An antibody Fv against a plasmid stabilization system protein

The binder covers a mostly helical surface of a plasmid stabilization system protein from Planctomycetota. A leucine-rich patch lies among charged residues, bordered by a short strand and the C-terminal helix.

Target: MKRNAGNVQLLLTDRALADLAEIRTYTAANFGKRQSEKYLDDLESALARIKEQPDLLRHEAQFSATLQFYRVNRHLVVCDRSELAIYVLTVIHGNRDIPSRLNELAPSLADEVEILRGKL

Starting Fv: VH: QVQLVQSGAEVKKPGASVKVSCKAFGYTFRLYSIHWVRQAPGQGLEWVGWIFPFLGTTRYAQKFQGRVTMTRDTSISTAYMELSRLRSDDTAVYYCARAYKEIYMYFDSWGQGTMVTVSS VL: DIQMTQSPSSVSASVGDRVTIACQASQYISNYLNWYQQRPGKAPQLLIYKASTLQSGVPSRFSGSGSGTDFTLTINSLQPEDFATYYCQQDATNSLTFGGGTKLEIK

All structures and binding effects here come from computation, not measurement. Numbering is sequential along each chain, and residues without a heavy-chain or light-chain label belong to the target. Each variant is compared with the parent, the best design up to that point.

1. Heavy-chain E102S swaps a CDR-H3 glutamate that rests on target L17 and hydrogen-bonds to D14 through its own backbone. After the swap, the binder is predicted to hold on about as tightly as the parent, which stays. Serine adds a bond to D14 but gives up L17, perhaps an even trade.

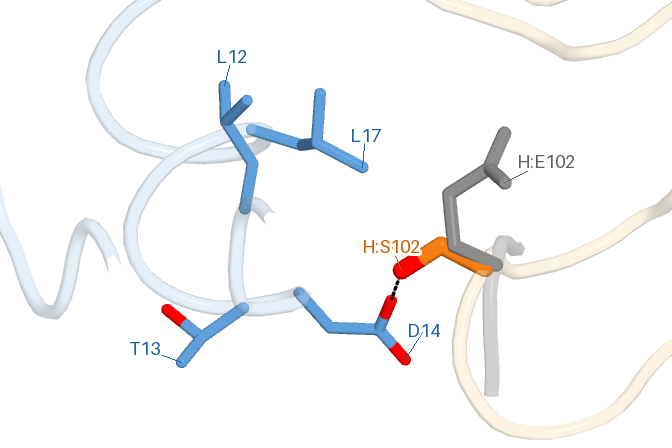
Heavy-chain E102S beside D14 and L17, with the old side chain gray, the new one orange and target residues blue. In every panel, a dashed line is a polar contact in that particular model; the discussion ignores those that don't recur across predictions.

2. Heavy-chain K101S and I103S replace a lysine lying against D14 and an isoleucine contacting D14, E112, I115 and L116. If you make both swaps, predicted binding goes up, and this variant becomes the parent. Heavy-chain S101 hydrogen-bonds to D14, while heavy-chain S103 keeps only its backbone bond to K119. A small hydroxyl may suit the aspartate, though neither swap can be credited alone.

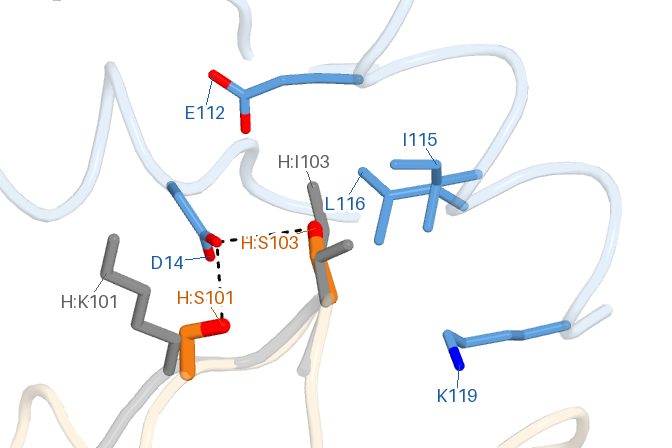
Heavy-chain K101S and I103S with target D14, E112, I115, L116 and K119.

3. Heavy-chain S103N changes the serine whose backbone bonds to K119. If it is introduced, binding is expected to stay about the same, so serine remains. Asparagine hydrogen-bonds to D14 and E112 and touches I115, but the cost of stripping water from these polar groups may cancel the gain.

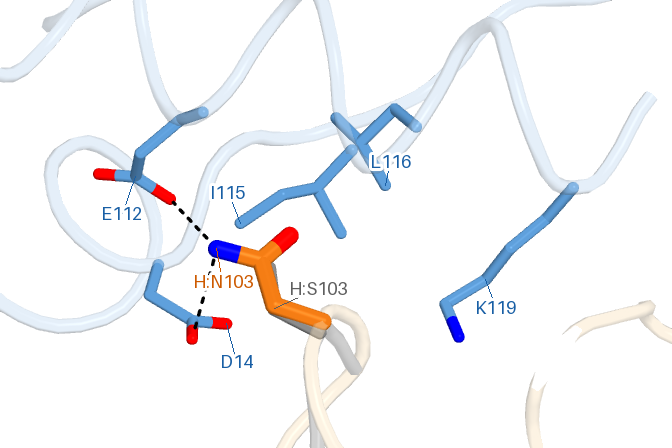
Heavy-chain S103N with target D14, E112 and I115.

4. Light-chain A92R replaces a CDR-L3 alanine that grazes G118 and K119. After this swap, the modelled binder holds on more tightly than the parent, and the arginine is carried forward. It settles against G118, while light-chain N94 gains packing and a backbone-to-backbone bond with K119. The loop may simply sit better on the helix end.

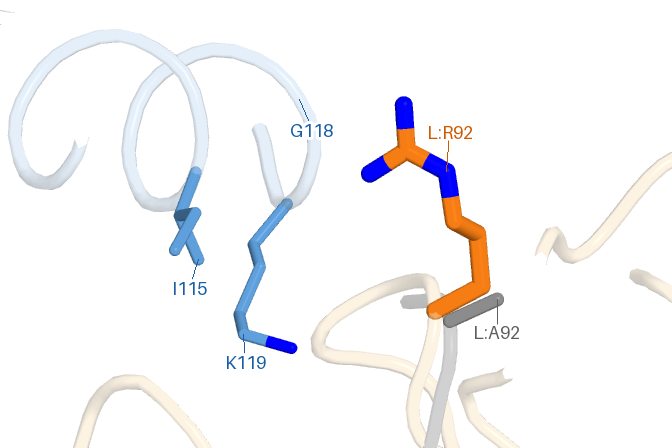
Light-chain A92R with target I115, G118 and K119.

5. Heavy-chain S101K and light-chain T93N replace the serine bonded to D14 and a threonine skimming G118 and K119. Make both, and predicted binding falls sharply, so neither is kept. Lysine lies against D14 without the hydrogen bond, asparagine hardly reaches K119, and light-chain N94 loses its recent gains. Either loop could be responsible.

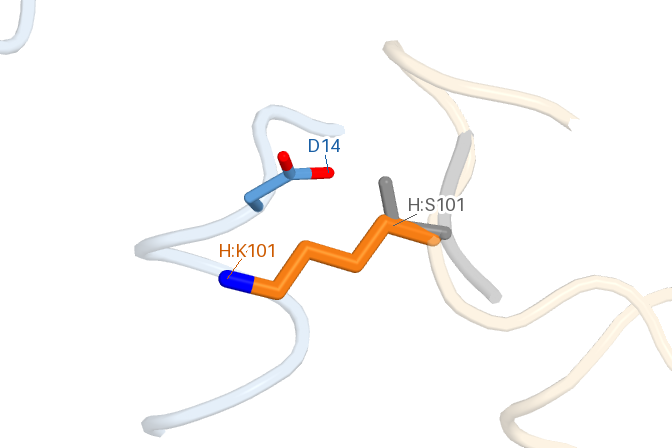
Heavy-chain S101K with target D14.

6. Heavy-chain S33Y enlarges a CDR-H1 residue with no steady target contact. If it is introduced, binding is predicted to improve, making this the parent. The tyrosine only brushes L17, but heavy-chain F52 now meets L12, and heavy-chain R59 bonds to Q9 and the K119 backbone. Some contacts with D14, L47 and A48 disappear, so the benefit probably comes indirectly, from a shift in seating.

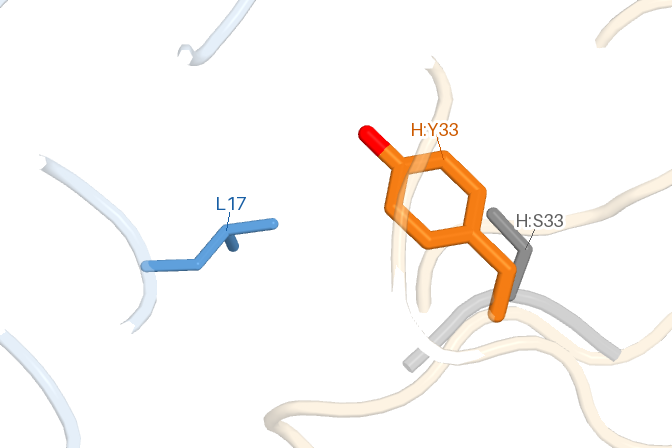
Heavy-chain S33Y with target L17.

7. Heavy-chain S101Y puts a ring in place of the serine bonded to D14. Afterward, the binder is predicted to hold on far more loosely than the parent, and serine stays. Tyrosine leans on D14 without bonding to it, and heavy-chain Y100 moves from D14 toward L17. This position seems to need a hydrogen-bond donor close to the backbone.

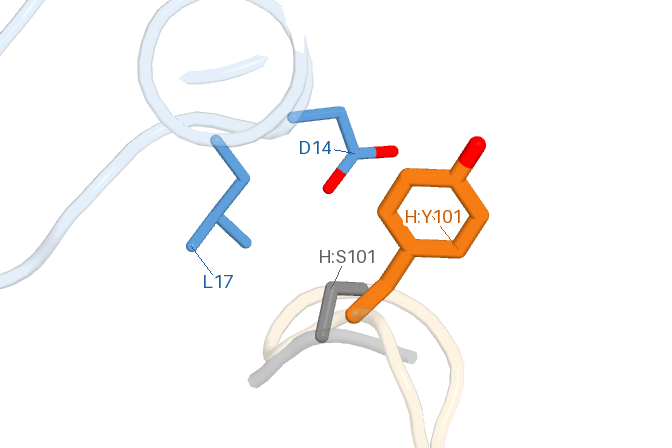
Heavy-chain S101Y with target D14 and L17.

8. Heavy-chain S103Y and light-chain T93R change the serine backbone-bonded to K119 and the threonine near G118 and K119. If you make both, computed binding drops steeply, and the parent stands. Tyrosine bonds to D14 and E112 and lies along the C-terminal helix, while arginine bonds to the G118 backbone. Heavy-chain R59 loses its bonds to Q9 and K119, suggesting that the added bulk disturbs the fit elsewhere.

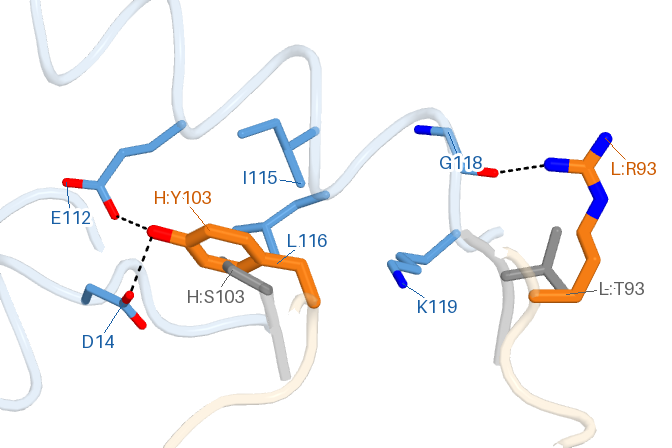
Heavy-chain S103Y and light-chain T93R with target D14, E112, G118 and K119.

9. Light-chain R92A and N94S shorten an arginine that now only grazes I115, G118 and K119, and an asparagine that lies against K119 and bonds to its backbone. With both introduced, binding is expected to weaken, so they are dropped. The smaller residues scarcely reach the target, and heavy-chain E102 and M105 also release K119. A poorer grip around that lysine is the likely cause.

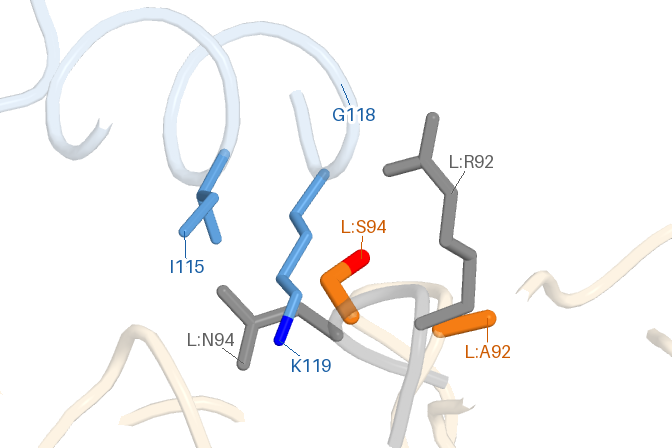
Light-chain R92A and N94S with target I115, G118 and K119.

10. Heavy-chain Y100N removes a tyrosine that rests on D14 and bonds to the A18 backbone. After the swap, the modelled binder holds on more loosely, so the parent stays. Asparagine only brushes L17, and contacts with K119 fade in both chains. The tyrosine may brace CDR-H3 as well as touch the target.

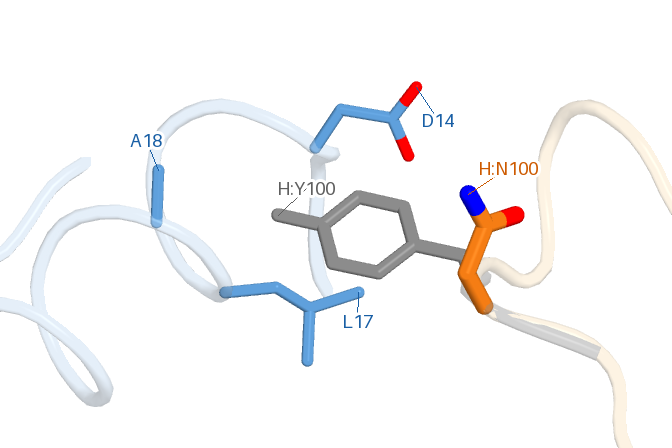
Heavy-chain Y100N with target D14, L17 and A18.

11. Heavy-chain S103Y, now alone, replaces the serine backbone-bonded to K119. If you make it, predicted binding goes far down, and serine is retained. The tyrosine again makes extensive contacts, but heavy-chain Y104 loses I115, and heavy-chain R59 and M105 lose K119. The rigid ring probably displaces its neighbours, which could also account for variant 8.

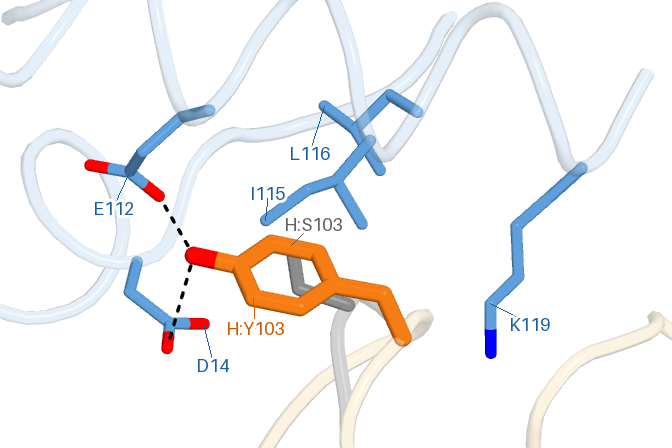
Heavy-chain S103Y with target D14, E112, I115, L116 and K119.

12. Heavy-chain E102S returns in a parent where the glutamate touches L11 and bonds through its backbone to K119. If it is introduced here, binding is predicted to weaken, so glutamate stays. Serine bonds to the L12 backbone but loses those contacts. The same swap was neutral in variant 1, presumably because the glutamate then had different partners.

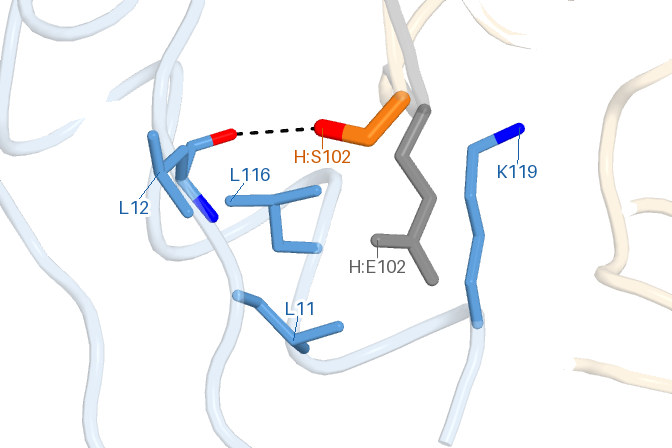
Heavy-chain E102S with target L11, L12 and K119.

13. Heavy-chain L55M changes a CDR-H2 leucine lying against E44 and L47. After this swap, the predicted hold is about as tight as the parent's, and leucine remains. Methionine keeps L47 and trades E44 for L10, so either aliphatic side chain seems to serve.

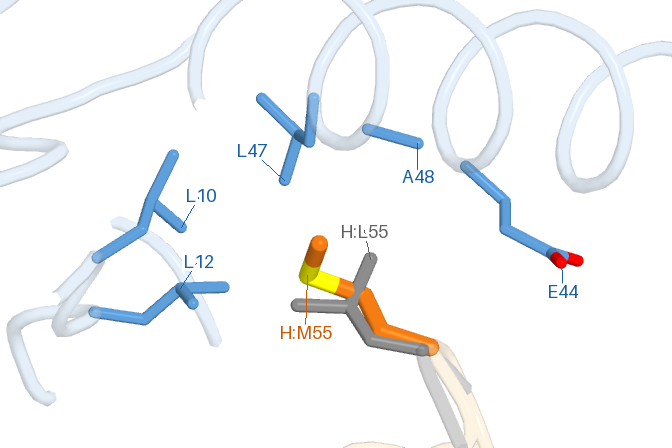
Heavy-chain L55M with target L10, E44 and L47.

14. Heavy-chain T28N replaces a CDR-H1 threonine resting on R24. Make this swap and computed binding stays put, as does the parent. Asparagine rests on R24 too, apparently doing the same job.

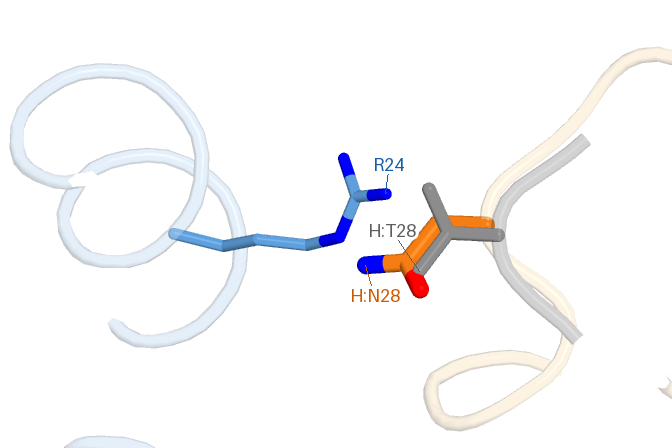
Heavy-chain T28N with target R24.

15. Heavy-chain Y100W and light-chain R92A replace the tyrosine contacting D14 and A18 and the arginine skimming the C-terminal helix. If both are introduced, binding is expected to weaken, and neither is kept. Tryptophan covers L17 and A18 without the hydrogen bond, alanine grazes G118 and K119, and heavy-chain E102 and M105 let go of K119. Variants 4 and 10 suggest that either swap could contribute.

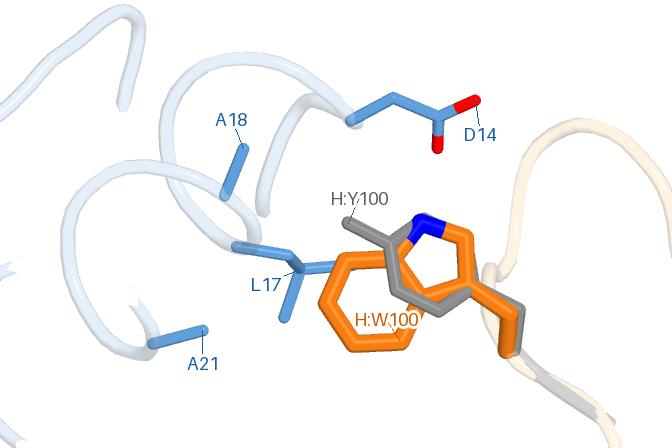
Heavy-chain Y100W with target D14, L17 and A18.

16. Heavy-chain F54Y and light-chain N94Y change a phenylalanine nestled among L20, L40, L43 and E44, and the asparagine bonded to the K119 backbone. After both, the binder is predicted to hold on more loosely than the parent, which stays. Heavy-chain Y54 bonds to the L40 and E44 backbones but loses L43, while light-chain Y94 touches K119 and L120 without the old bond. A hydroxyl among leucines may be costly, as may the missing bond, but the effects cannot be separated.

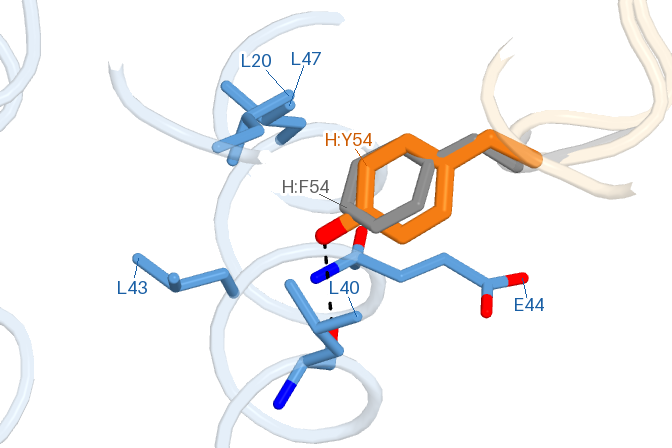
Heavy-chain F54Y with target L20, L40, L43 and E44.

17. Heavy-chain S103E puts an acid in place of the serine backbone-bonded to K119. If you make it, predicted binding hardly moves, and serine stays. Glutamate bonds to the D14 backbone and reaches I115 and L116, but repulsion from nearby D14 and E112 may offset those gains.

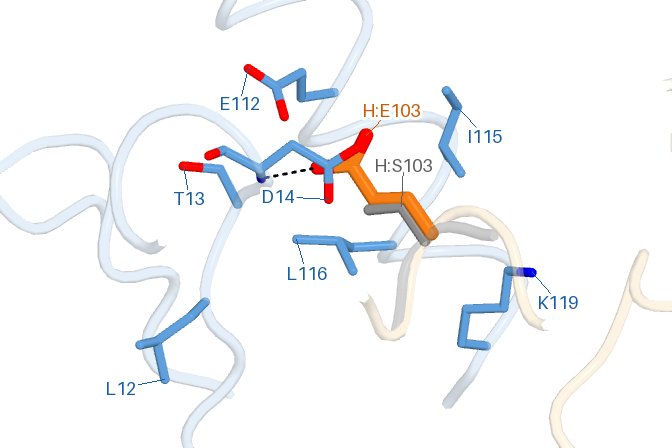
Heavy-chain S103E with target D14, E112, I115 and L116.

The best design is variant 6, carrying heavy-chain S33Y, K101S and I103S with light-chain A92R. It is predicted to bind far better than the start, and its interface is modelled with confidence.

Final Fv: VH: QVQLVQSGAEVKKPGASVKVSCKAFGYTFRLYYIHWVRQAPGQGLEWVGWIFPFLGTTRYAQKFQGRVTMTRDTSISTAYMELSRLRSDDTAVYYCARAYSESYMYFDSWGQGTMVTVSS VL: DIQMTQSPSSVSASVGDRVTIACQASQYISNYLNWYQQRPGKAPQLLIYKASTLQSGVPSRFSGSGSGTDFTLTINSLQPEDFATYYCQQDRTNSLTFGGGTKLEIK

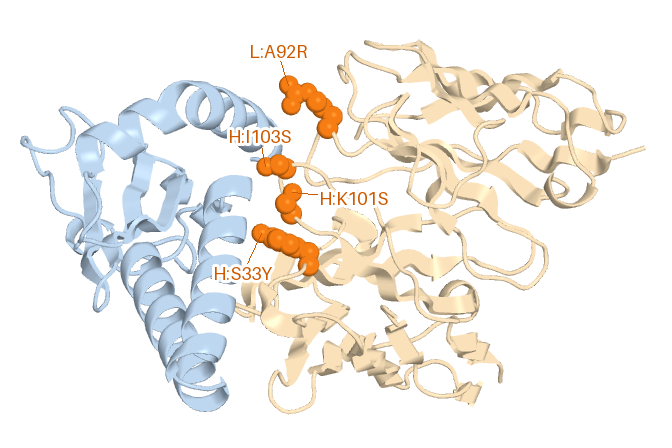
The final complex, with the target pale blue, the binder pale orange and side chains that differ from the start as orange spheres.

The predictions favor hydrophobic side chains over the target's leucine patch, supplied by heavy-chain L31, F52, F54 and either leucine or methionine at 55. Beside them, heavy-chain R30 forms salt bridges with E37, D41 and E44, and heavy-chain R72 with E44, though neither arginine is varied. Around D14, the preferred heavy-chain residues are tyrosine at 100, serine at 101 and a polar, nonaromatic residue at 103. K119 is held by heavy-chain R59, E102, S103 and M105 and light-chain D91 and N94, while heavy-chain Y33 and light-chain R92 appear to help the overall seating. The predictions argue against tyrosine at heavy-chain 101 or 103, and against swaps that add local contacts while loosening the hold on K119.